# Recognition of a winged helix regulator by a helical minibinder

The surface covered by the binder ran along a largely nonpolar helix, across a neighbouring loop and onto a pair of strands, with glutamates scattered around its rim. It belonged to a winged helix-turn-helix transcriptional regulator from Glutamicibacter, and the binder was a minibinder of 92 residues.

Target sequence: MLTISSRVEVMNRLGRALADPTRSRILLSLLEEPGYPAQLARNLELSRTNVSNHLACLRGCGIVISEQEGRQTRYEISDPHIAAALLALVEVTLAVDENVPCMDSTCTVPGCCNPKEVS

Starting binder sequence: HLSAAERRRARMAYLLQQLAAALDRYIEAWGARMEINRALRRYRRLFRETGGDPKYGRLIREYERKLAAVRARLRRIKAEVREIFRQMRENQ

In silico complex, binder last:
Amino acid sequence: MLTISSRVEVMNRLGRALADPTRSRILLSLLEEPGYPAQLARNLELSRTNVSNHLACLRGCGIVISEQEGRQTRYEISDPHIAAALLALVEVTLAVDENVPCMDSTCTVPGCCNPKEVS
Amino acid sequence: HLSAAERRRARMAYLLQQLAAALDRYIEAWGARMEINRALRRYRRLFRETGGDPKYGRLIREYERKLAAVRARLRRIKAEVREIFRQMRENQ
Repeated sequence: MLTISSRVEVMNRLGRALADPTRSRILLSLLEEPGYPAQLARNLELSRTNVSNHLACLRGCGIVISEQEGRQTRYEISDPHIAAALLALVEVTLAVDENVPCMDSTCTVPGCCNPKEVS
Repeated sequence: HLSAAERRRARMAYLLQQLAAALDRYIEAWGARMEINRALRRYRRLFRETGGDPKYGRLIREYERKLAAVRARLRRIKAEVREIFRQMRENQ
């Protein structure tokens, strides 16, 4: 079992997890209540396989934990500090200056350092 | 006396202090919920393993009440945090 306590590494792991819209939607649901793959898939209108793959990723990164409950697996955010951070984060409004683009060629975040896309 | 800008800065400092306190309470309540769920899983297992020993039945019911209470507390703190952020946006 690997414990990650480096502040920079924890921040990087969370950032990579949040950079996926589907994982972000799953995390926001778990911020409200612990969840189950079938219920998450239904409520978020995603396939069961898609949700399970993202939950496995979040578990592998240490962001969520799972517990077997009969025939179901219950997921929840692993650390209260992560939950508190997400609670505050969702209240943020970003003021974006589109005249000063982010030009980091190594950035993989969709819509961050790429040219504006037609919606 | 204080300018409009100084009043806005003072109010923001106050709101940030309130937010920090609310987030501390949220962390505590979230952790408590995790502990209650862990205890419930343990007592439910023991209830099954002992063939339904009433001691564990009573513990399960007690902890289900604790779970309901902490879930309500979490909801109230979430609402408090949301309101603090609303006031911060109005203060800009």

All structures, and all gains, losses and ties in binding, were computational estimates rather than measurements. Each variant was made from the best design up to that point, called the reference, and compared with it.

## The acidic rim and the helical face

The replacement R89E altered an arginine on the binder's second helix that had formed a salt bridge with target E91. It left the binder weaker in the prediction. No reliable bound arrangement emerged, so the new contacts were unknown, but the charge reversal probably turned attraction to E91 into repulsion. The starting design remained the reference.

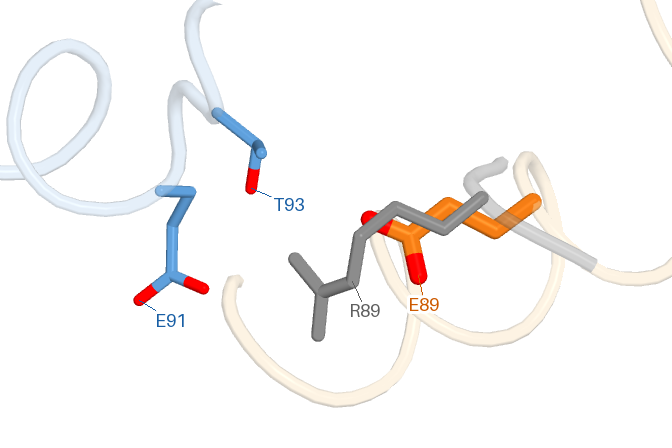
R89E near target E91 and T93, with the old side chain gray, the new one orange and the target's residues blue. Throughout, dashed lines are the polar contacts of just the one model drawn; only those that persist from model to model count as bonds in the text.

The next variant combined Y26D and R71K. Y26, on the binder's first helix, had rested against target A83, A84 and L87, while R71, on the second, had paired with target E33. The pair was flagged for a predicted loss of affinity and was dropped. The complex could not be modelled with confidence. Burying aspartate against nonpolar groups seemed the likelier cost, since lysine preserved the charge at 71, but the two effects were not separated.

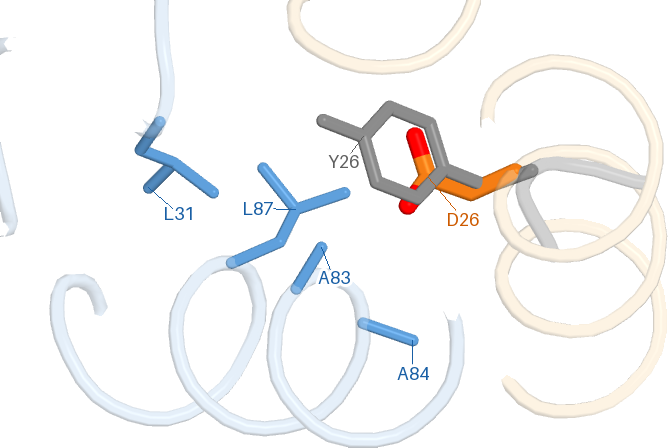
Y26D beside target L31, A83, A84 and L87.

K78Q and F85L were made together on the second helix. Binder K78 had formed a salt bridge with target E32, hydrogen-bonded to the backbone of L31 and E32, and leaned on L87; binder F85 had covered target A88 and E91. Compared with the reference, this variant showed a loss of computed affinity and was set aside. Its placement on the target was uncertain, leaving no contacts to explain the loss or to assign it to either replacement.

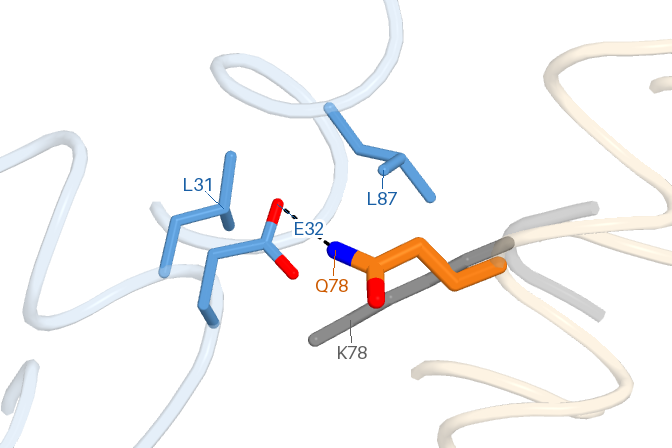
K78Q with target L31, E32 and L87.

Y26F removed only the hydroxyl from the binder ring that lay on target A83, A84 and L87. The predicted direction of binding was upward. Phenylalanine kept the same partners, and elsewhere binder R33 gained a salt bridge with target E33. The patch probably suited a ring with no polar group to be stripped of water. This variant became the reference.

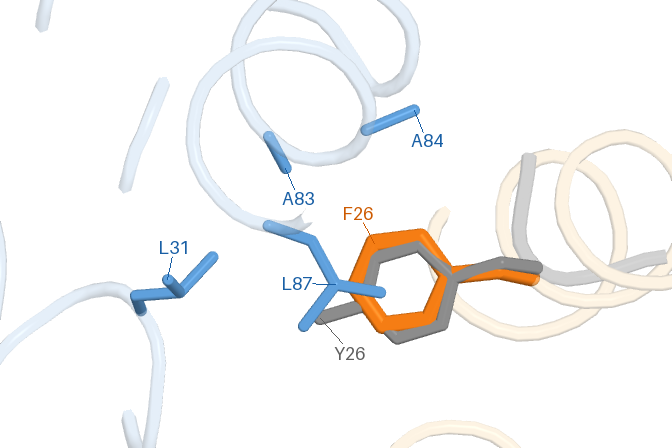
Y26F among target L31, A83, A84 and L87.

## The loop beside the strands

R33F changed the first-helix arginine that now paired with target E33 and lay against P34. Computationally, the variant bound unfavorably compared with the reference, and arginine was retained. No dependable model of the complex resulted. A ring might have covered the proline, but it could offer no charge to this acidic loop, which was the likely shortcoming.

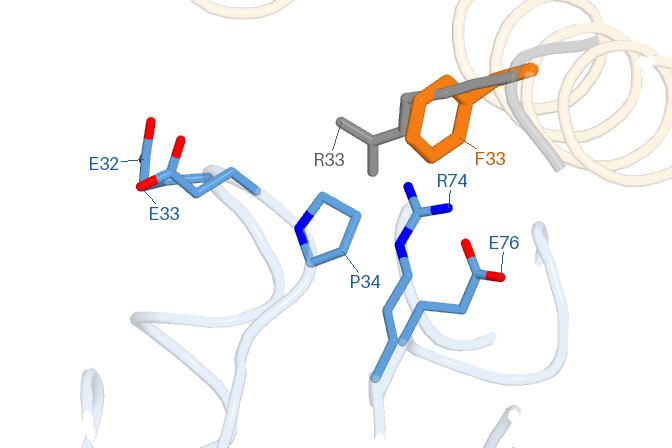
R33F near target E32, E33, P34, R74 and E76.

One helical turn along, N37F replaced a binder asparagine that had touched target R74. The variant was predicted to associate more readily than the reference. The ring reached both P34 and R74 of the target, while binder R33 added a hydrogen bond to the backbone of target E32 and binder M34 met target E76. Aromatic faces pack well against proline and arginine, and spanning them plausibly steadied this region. F37 was carried forward.

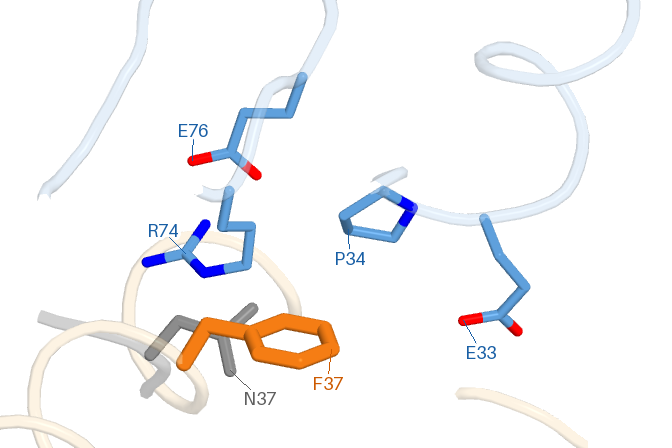
N37F with target E33, P34, R74 and E76.

## The nonpolar centre and its borders

V81I lengthened a second-helix valine that had packed against target L87. The replacement left the binder weaker by prediction and was not kept. Despite its extra carbon, isoleucine only grazed L87. The contact apparently depended on a close fit that the longer side chain could not reproduce.

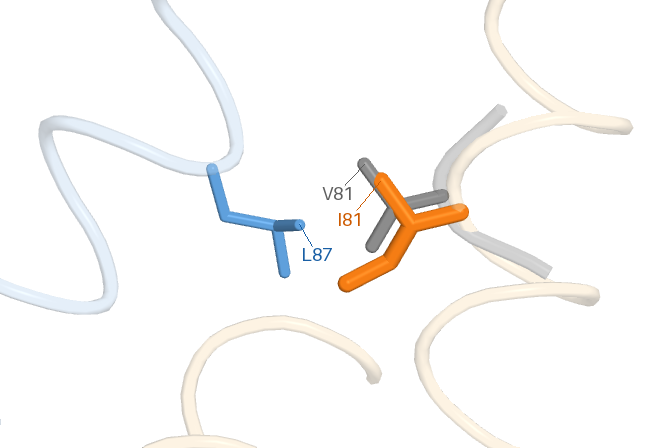
V81I next to target L87.

W30F reduced the size of a first-helix ring that had contacted target L31, I77, P80 and A83. The calculation flagged a gain in affinity. Phenylalanine gave up L31 but held I77, P80 and A83. The contacts alone did not explain the gain, although the smaller, wholly nonpolar ring may have settled more comfortably. The variant became the reference.

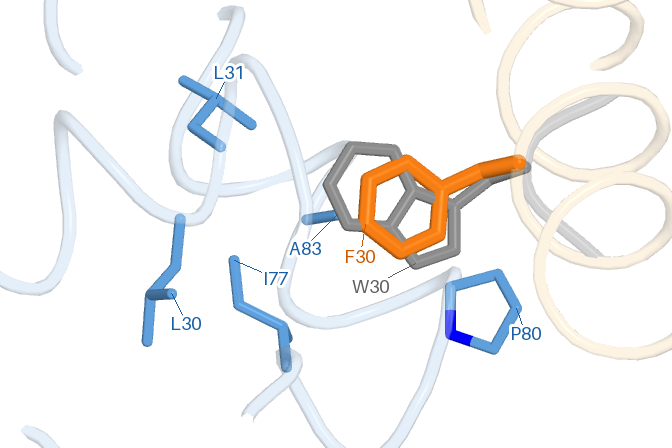
W30F among target L30, L31, I77, P80 and A83.

K78M was then combined with F85G. In the reference, binder K78 formed a salt bridge with target E32 and touched L87, and binder F85 lay on target A88 and E91. Against that reference, the variant showed a gain in predicted affinity, and both replacements were carried forward.

Methionine packed against target E32 and L87, whereas glycine scarcely reached target E91 and V92. Elsewhere, binder L19 gained contact with target V92, and binder R33 with target P34. Methionine may have suited the partly nonpolar site, and removing the ring may have let the helices settle differently; neither could be credited alone. The K78 salt bridge and the F85 ring were both dispensable in this combination, so their absence alone was unlikely to explain the earlier result with K78Q and F85L.

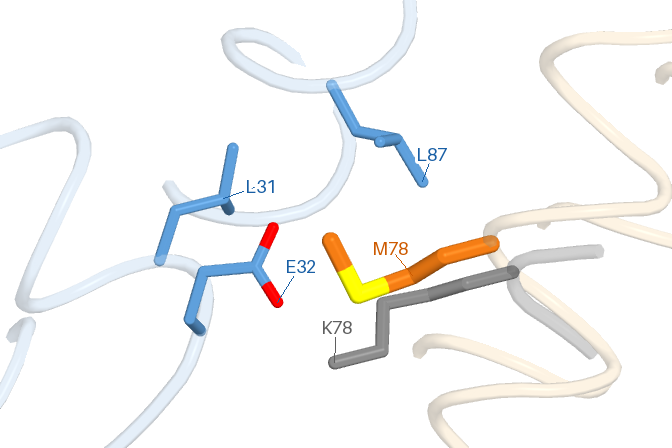
K78M beside target L31, E32 and L87.

The following variant carried I27F and R89E. Binder I27, on the first helix, had fitted against target P80, H81 and A84, and binder R89 now hydrogen-bonded to the backbone of target E91. Predicted binding moved steeply downward, and the reference stood. F27 kept P80 and H81 but lost A84, and E89 merely brushed target T93. Other contacts shifted, with binder L19 leaving target V92 and binder M34 leaving target E76. The ring may have displaced the helix, but R89E had already been unfavorable alone, so the cost of I27F remained uncertain.

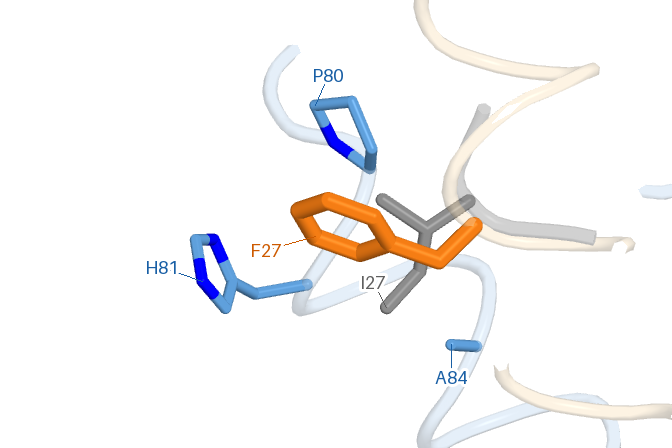
I27F against target P80, H81 and A84.

V81Y placed a large ring where the binder's valine met target L87. In the calculations, it bound far less favorably than the reference and was discarded. Tyrosine reached target A88 and E91 as well as L87, but binder L19 lost target V92, and binder R89 exchanged its backbone hydrogen bond to target E91 for a salt bridge. Together with V81I, this suggested that extra bulk here disturbed the seating of the binder, even when the side chain itself touched more of the target.

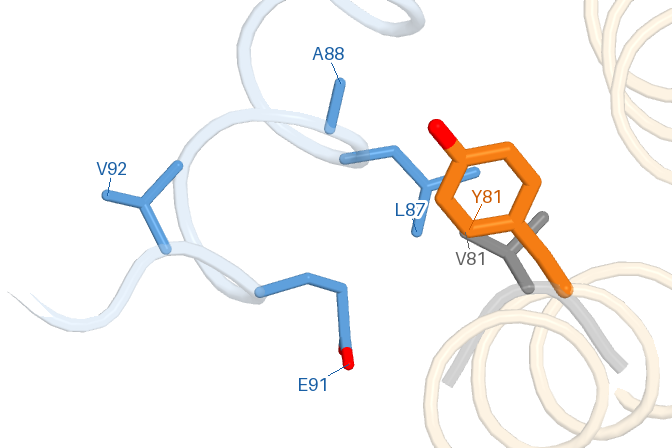
V81Y with target L87, A88, E91 and V92.

## The loop, the strands and the outer edge

R33M replaced the binder arginine that engaged the target's loop through a backbone hydrogen bond to E32, a salt bridge with E33 and packing on P34. The variant was expected to associate far less readily than the reference and was not adopted. Methionine preserved only the P34 contact, and binder R41 took over from binder R38 in pairing with target E67. As with R33F, nonpolar surface apparently could not substitute for the charge and hydrogen bonding of arginine.

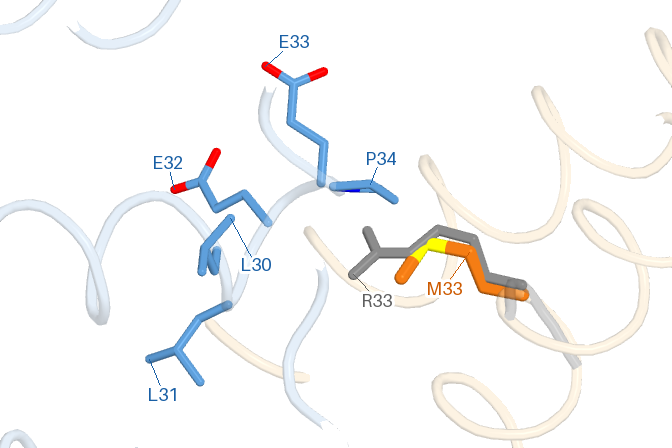
R33M near target L30, L31, E32, E33 and P34.

F37V shortened the binder side chain that spanned target P34 and R74. It left the binder weaker in the model, so phenylalanine stayed. Valine touched R74 but, like the original asparagine, missed P34. Binder R41 also came close to the like charge of target R74. The position seemed to need the reach of a ring as well as nonpolar character.

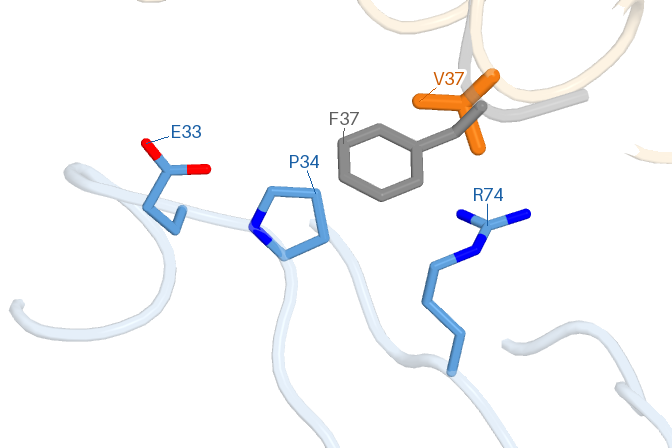
F37V beside target E33, P34 and R74.

L19Y and F30Y introduced tyrosines into the first helix, where binder L19 had touched target V92 and binder F30 had packed against target I77, P80 and A83. The pair was flagged for a large predicted loss of affinity and was dropped. Y19 lay only loosely near target A88 and E91. Y30 kept P80 and A83 but traded packing on I77 for a hydrogen bond to its backbone. Binder R33, R38 and R41 lost polar contacts with target E32, E67 and Q68, respectively. Either tyrosine could have shifted the helix, and new polar contacts evidently did not compensate.

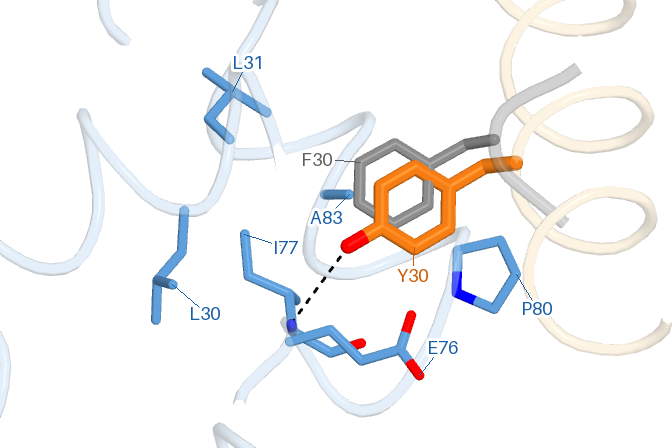
F30Y among target L30, L31, E76, I77, P80 and A83.

L19V trimmed the binder leucine that rested on target V92. Relative to the reference, predicted affinity was essentially unchanged, and leucine was retained. Valine made only a glancing contact with V92, but binder M88 now packed there and binder L23 met target L87. These contacts may have made up the difference.

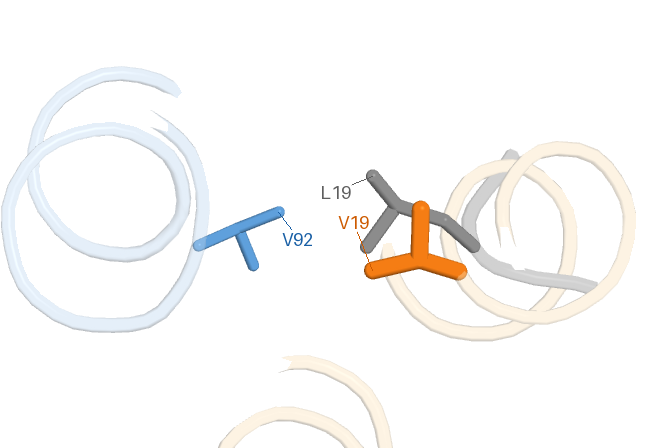
L19V next to target V92.

M88A shortened a second-helix methionine that had only skimmed target V92. Predicted binding moved in neither direction to any clear extent, and the reference was kept. The alanine had no persistent contact with the target, and binder R41 replaced binder R38 as the partner of target E67. The methionine had probably contributed little.

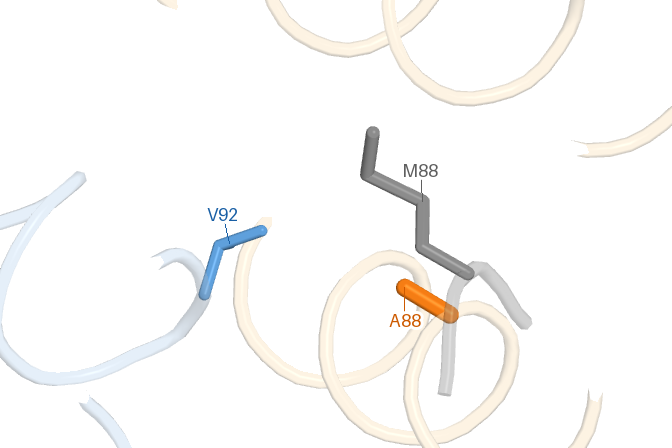
M88A near target V92.

## The assembled interface

The best design overall carried Y26F, W30F, N37F, K78M and F85G. It was predicted to bind far better than the starting design, with a confidently modelled interface.

Final binder sequence: HLSAAERRRARMAYLLQQLAAALDRFIEAFGARMEIFRALRRYRRLFRETGGDPKYGRLIREYERKLAAVRARLRRIMAEVREIGRQMRENQ

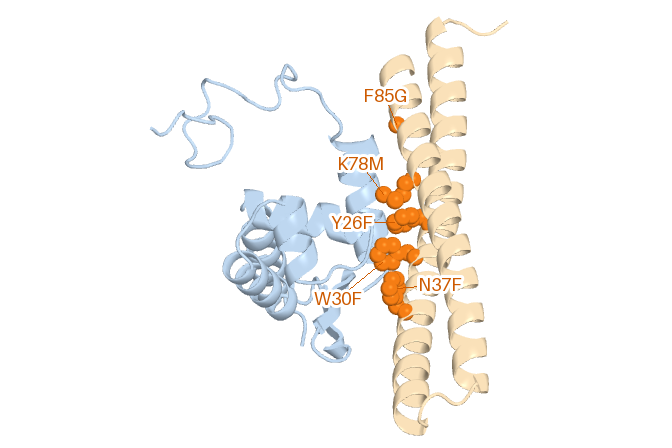
The final complex, with the target pale blue, the binder pale orange and the side chains that differ from the start shown as orange spheres.

The predictions favored a closely fitted nonpolar centre. On the binder, this meant phenylalanine at 26 against target A83, A84 and L87, phenylalanine at 30 against target I77, P80 and A83, and compact valine at 81 against target L87. Binder I27 completed the patch, though it was never varied alone. Methionine at 78 and glycine at 85 were supported only as a pair.

At the rim, the predictions favored an aromatic ring at binder position 37, spanning target P34 and R74, and arginines at 33 and 89, facing the target's E32–E33 region and E91. Binder R38, R41 and R71 met other target glutamates but were not tested individually, while binder positions 19 and 88 tolerated smaller side chains. The changes to avoid, by these estimates, were a nonpolar residue at 33, a negative charge at 89, added bulk at 81 and a short side chain at 37, with less certain evidence against aspartate at 26, phenylalanine at 27 and tyrosine at 19 or 30.